# Designing a minibinder against a Parcubacteria purine nucleoside phosphorylase

The target is purine nucleoside phosphorylase from the Parcubacteria group.

Target sequence: MFKVFEKYPNLVIGFSEKKNGPMKFSLKNRERFFNKLGIDKSLVVRADLVHKNKVALVSKKEAGCLIKKTDALITKQKNVFLTITTADCLPIFIYNPKKEIIALVHAGWKNLASGILKNTIKKTGKNVVVGIGPGISQCHFKVGQDVLNYFKPYLEYSLKGCFLDLKKIAKLQLIDLGVKKENIETNPECTFCLKDKYFSHRRQGLKNLKTMIAVVGKK

Starting binder: QRRFTERERELLDAPRAIQRQLIEDDDIDPAEAAEYLREFSRAIDRFERGEMSERELKDVLERAN

All structures and binding outcomes here are computed, and none has been measured.

## Helix 1 and its companions

The first design makes the swaps L22I, R55G and L61N in the starting binder, our initial baseline. Binder L22 packs on target F25, R55 forms a salt bridge with target D146, and L61 packs on target L206. Is predicted binding better, worse or the same?

Result: Far worse. The model cannot place the binder with confidence. Lost packing, a lost charge pair or a helix loosened by glycine could each contribute, but this design cannot separate them.

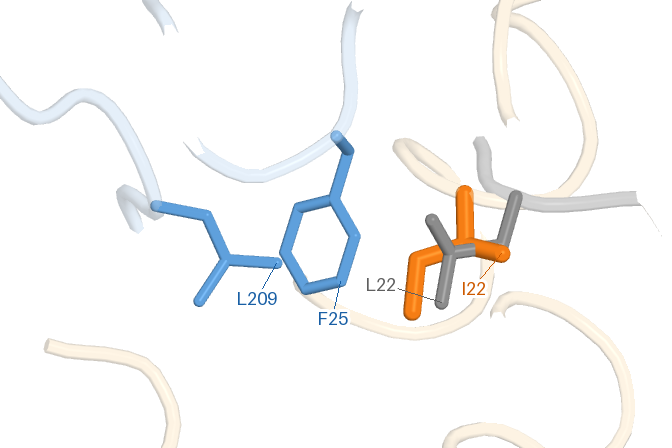
L22I near target F25 and L209, with the old side chain gray, the new one orange and target residues blue. Each close-up shows one of several predicted models, with close polar atoms joined by dashes; only those that persist from model to model count as bonds in the text.

Binder I18 lies against target K207 and L209. After I18N, how well is the binder expected to bind?

Result: Probably better than before, and this becomes the baseline. N18 keeps those contacts and adds a hydrogen bond to the backbone of target L206. The likely advantage is an amide that pairs with exposed loop backbone, which isoleucine's side chain cannot do.

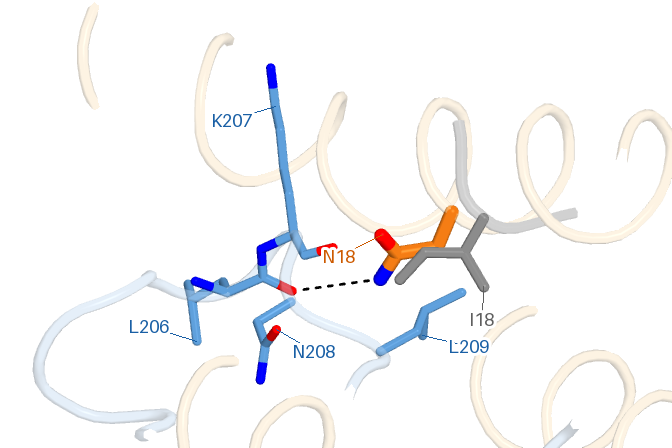
I18N beside target L206, K207, N208 and L209.

Binder Q21 only grazes target K207 and L209, E35 sits near the like-charged target D48, and L61 rests on target L206. True or false: a design with Q21K, E35P and L61I is predicted to outperform the baseline.

Result: True, and all three swaps carry forward. K21 hydrogen-bonds to the backbone of target K207 and packs on L209. P35 makes no lasting target contact, while I61 stays on L206. The new hydrogen bond and relief of charge repulsion are both plausible causes, though neither is tested alone.

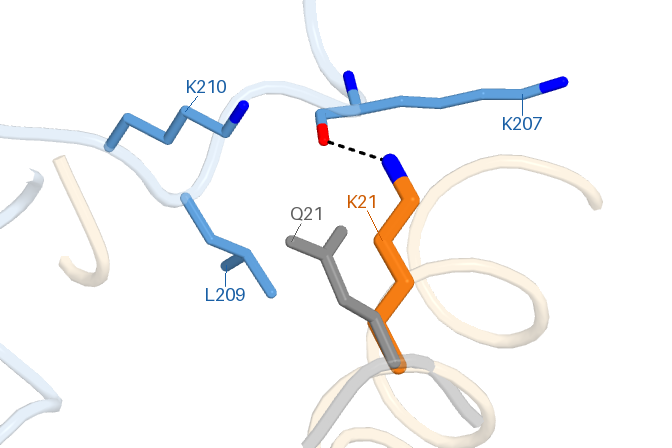
Q21K beside target K207, L209 and K210.

## The C-terminus and the helical framework

Binder A14 touches target L206, I28 touches target F25, and N65 packs on target H201 while hydrogen-bonding to it and to N208. How should a design with A14E, I28L and N65Q rank against the baseline in predicted binding?

Result: Far below it. No reliable pose emerges, so there are no contacts to explain the drop. A charged glutamate may sit poorly against target L206, but either other swap could be responsible.

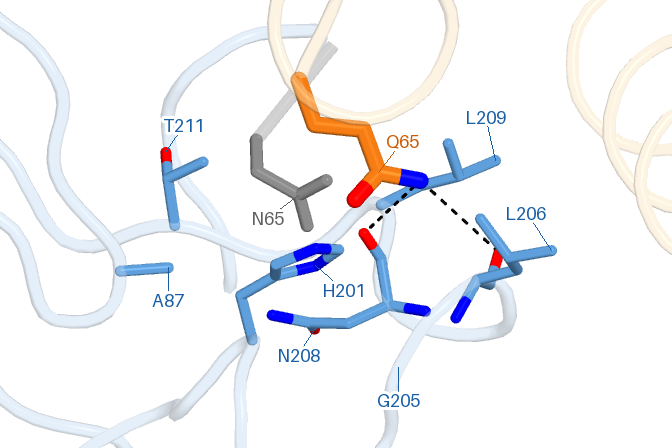
N65Q among target A87, H201, G205, L206, N208, L209 and T211.

The swap N65I replaces the same asparagine, with its hydrogen bonds to target H201 and N208, by a hydrocarbon side chain. Is modelled binding lower or higher?

Result: Higher, so I65 joins the baseline. It gives up the hydrogen bonds but still packs on H201. Nearby, binder R63 gains contact with target V50, and the backbone of A64 bonds to target K24. This spot seems to reward nonpolar packing more than the polar bonds it replaces.

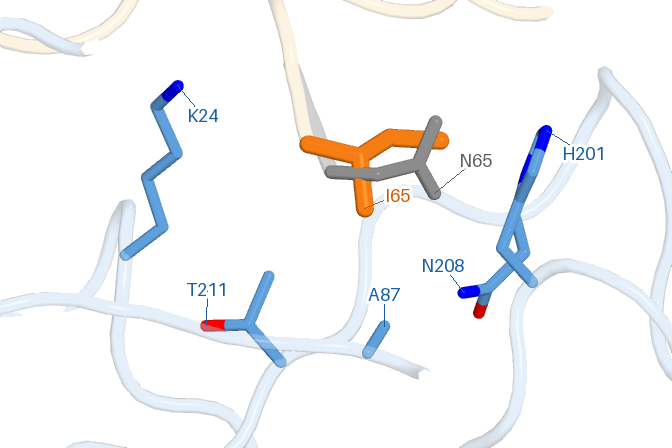
N65I among target K24, A87, H201, N208 and T211.

Binder E24, F40 and S53 have no persistent contact with the target. What is the expected effect of E24T, F40L and S53T together?

Result: They are expected to enhance binding, and all enter the baseline. The new residues also stay clear of the target. Elsewhere, binder I65 gains target A87 and L209, and D27 gains target P22, while Y36 loses target K24 and R63 loses V50. The swaps may subtly adjust how the helices sit, but the contacts give no direct explanation.

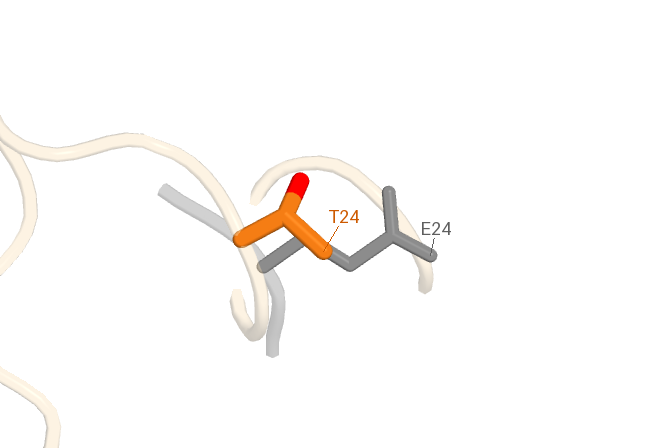
E24T, with no target residue close enough to be drawn.

## Helix 3 and the surface around target F25

Binder E62 hydrogen-bonds to target H201. Is the E62K design predicted to be better, worse or the same as the baseline?

Result: Worse. K62 lies against target H201 and L206 without the hydrogen bond. Binder R63 also loses its backbone bond to target K24, and I65 loses target T211. A positive charge may be unwelcome in this lysine-rich part of the target.

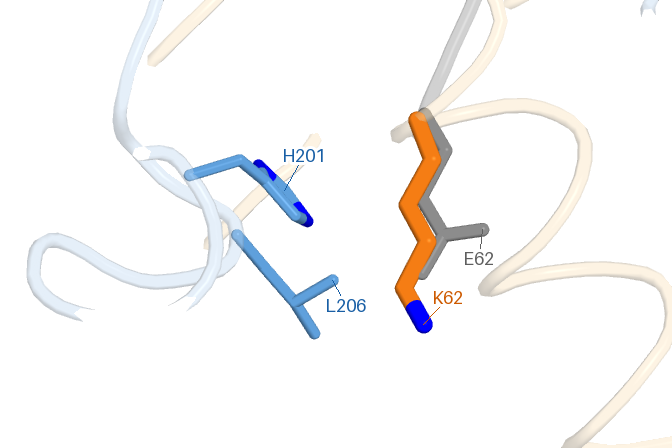
E62K beside target H201 and L206.

Binder Y36 and A64 both pack on target F25, and E62 has its bond to target H201. After Y36H, E62L and A64L, how well should the binder bind?

Result: Probably about as well as before, and the baseline stays. H36 touches target K24 and F25. L62 packs on target H51 and bonds to it through the backbone, while L64 contacts target L209 in place of F25. The tie could conceal gains and losses that cancel.

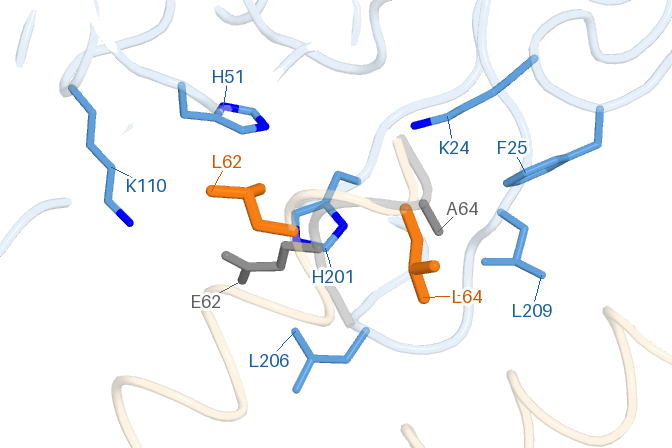
E62L and A64L among target K24, F25, H51, K110, H201, L206 and L209.

Binder K21 bonds to the backbone of target K207 and touches L209, while L22 packs on target F25 and L209. Binder E32 lies against target F25 and L27 and forms salt bridges with R30 and R46. True or false: K21R, L22V and E32M together would beat the baseline in predicted binding.

Result: False, the design would underperform. R21 keeps the backbone bond but loses L209, and the shorter V22 hardly reaches F25 or L209. M32 packs on target K24, F25, R46 and L66 but cannot form salt bridges. Thinner packing and lost charge pairing may both matter.

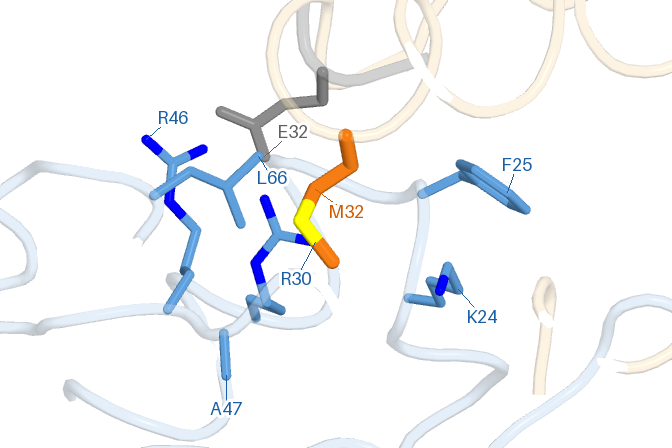
E32M, with the old binder laid onto the new pose, near target K24, F25, R30, R46, A47 and L66.

Binder A64 rests on target F25. Where should A64L alone rank against the baseline in modelled binding?

Result: Below it. L64 packs on target L209 and makes a backbone bond to K24, but the F25 contact goes, as does the bond from binder E62 to target H201. Leucine may be too bulky to sit where alanine does. The earlier tie suggests that Y36H, E62L or both can offset this cost.

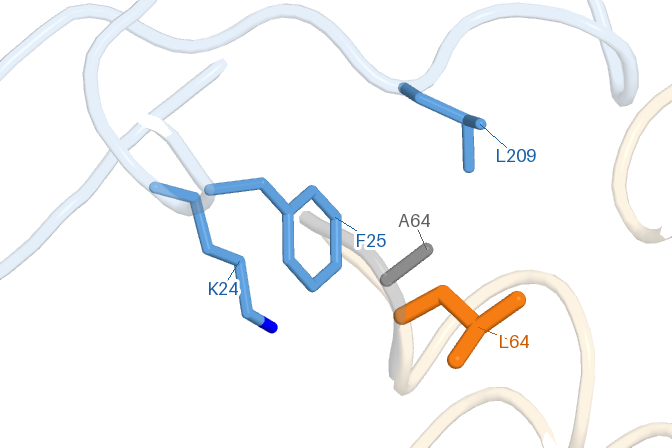
A64L beside target K24, F25 and L209.

E62L alone removes the binder carboxylate that bonds to target H201. Is predicted binding lower or higher?

Result: Neither; it is essentially the same, and the baseline keeps E62. L62 packs on H201, apparently making up for the hydrogen bond. The drop with E62K therefore probably reflects lysine's charge or shape more than the missing bond.

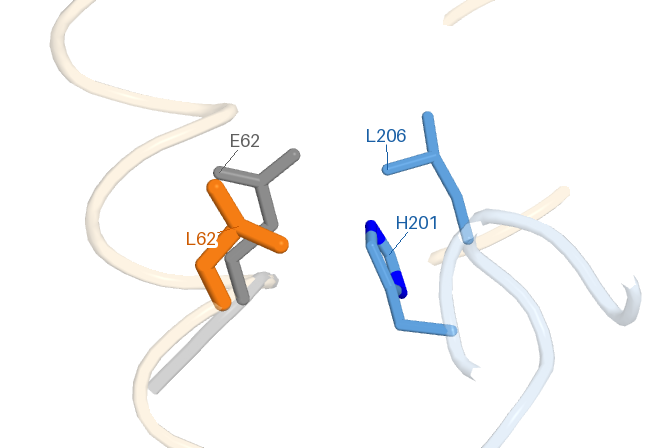
E62L beside target H201 and L206.

Binder L22 packs between target F25 and L209. What effect is L22E expected to have?

Result: It is expected to diminish binding greatly. E22 holds no stable target contact, and the binder shifts. Binder A14 and N18 lose their contacts with target L206, and A17 loses K207. New contacts, including a salt bridge from binder E62 to target K110, do not compensate. Burying a carboxylate between nonpolar side chains is costly, which likely drives the shift.

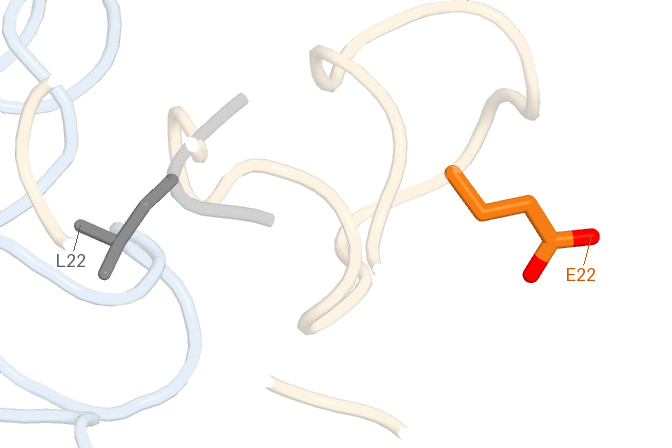
L22E, with the old binder laid onto the new pose and no target residue near enough to be drawn.

A64I puts a branched side chain where the binder's alanine meets target F25. Is the prediction better, worse or the same?

Result: Worse. I64 makes a backbone bond to target K24 but no longer packs on F25. Binder R63 loses its own bond to K24, and I65 loses target A87. As with leucine, the extra bulk probably unsettles the end of helix 3.

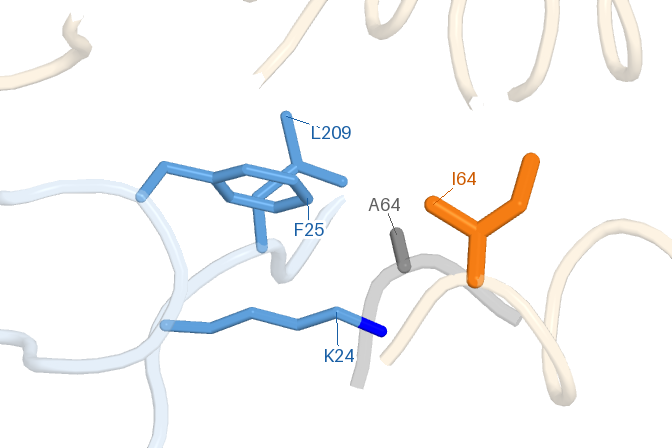
A64I beside target K24, F25 and L209.

## Helix 2 and the target arginines

Binder A14 touches target L206, E32 pairs with target R30 and R46, and E62 bonds to target H201. After A14L, E32K and E62D, how well is the binder predicted to bind?

Result: Far less well than before, with no trustworthy pose. E32K is a natural suspect because it points a positive charge toward the arginines. Crowding at position 14 or a shorter reach at 62 could also contribute.

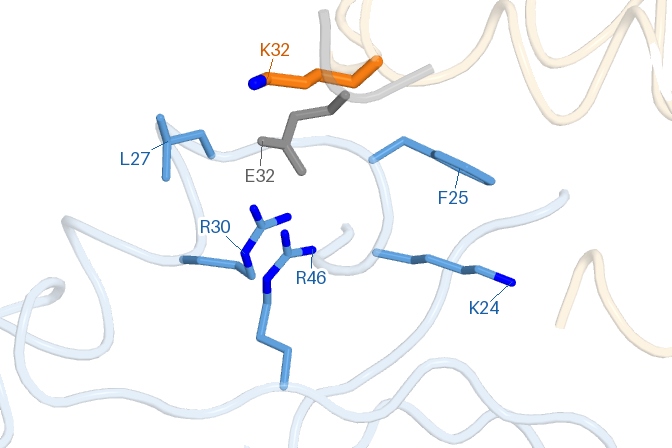
E32K near target K24, F25, L27, R30 and R46.

Binder I28, E32 and Y36 all pack on target F25, and E32 also touches target L27 and pairs with R30 and R46. True or false: I28L, E32S and Y36W together are predicted to outperform the baseline.

Result: False, the design would underperform by a wide margin. L28 only brushes target F25 and L27. S32 stays on F25 and hydrogen-bonds to target R46 and the K24 backbone, but the salt bridges are gone. W36 packs on F25 and L209, while binder K21 and L22 lose L209. Tryptophan may crowd out helix 1, though its share of the loss is not isolated.

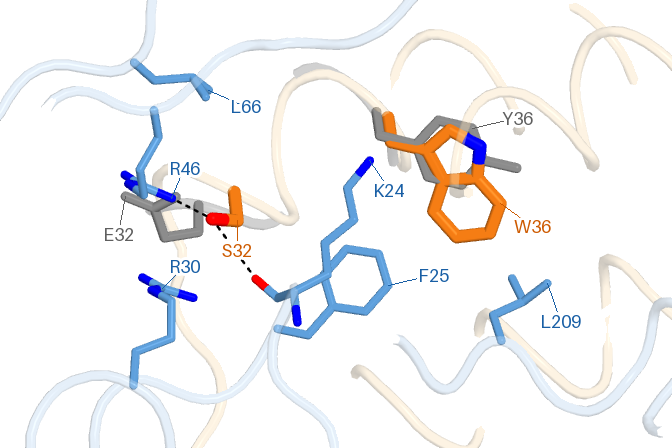
E32S and Y36W, with the old binder laid onto the new pose, near target K24, F25, R30, R46, L66 and L209.

## The whole interface

The best design carries I18N, Q21K, E24T, E35P, F40L, S53T, L61I and N65I. It is predicted to bind far better than the starting binder, with a confidently modelled interface.

Final binder: QRRFTERERELLDAPRANQRKLITDDDIDPAEAAPYLRELSRAIDRFERGEMTERELKDVIERAI

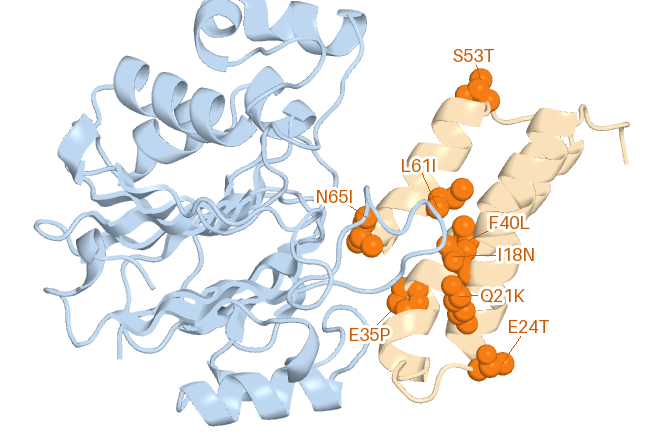
The final complex, with the target pale blue, the binder pale orange and side chains that differ from the start shown as orange spheres.

The predictions favor a nonpolar cradle for target F25, built from binder L22, I28, Y36 and A64, with the backbone of D29 bonding alongside. Position 22 appears to need hydrophobic reach to both F25 and L209, and glutamate there is very costly. At 64, alanine is favored over leucine or isoleucine.

Along the target's L206–L209 loop, the predictions favor polar side chains that bond to backbone: binder N18, supported by its own swap, and K21, introduced in a group. Binder A14 and I61 pack on target L206. At the C-terminus, isoleucine is favored over asparagine against target A87, H201, L209 and T211.

The best design keeps acidic residues facing basic ones, with binder E32 at target R30 and R46, and D59 at target K110. Every design that replaces E32 is predicted to bind less well, though each has other swaps too. Binder position 62 accepts glutamate or leucine beside target H201. The predictions argue against lysine there, charge at 22 and extra bulk at 64 on its own.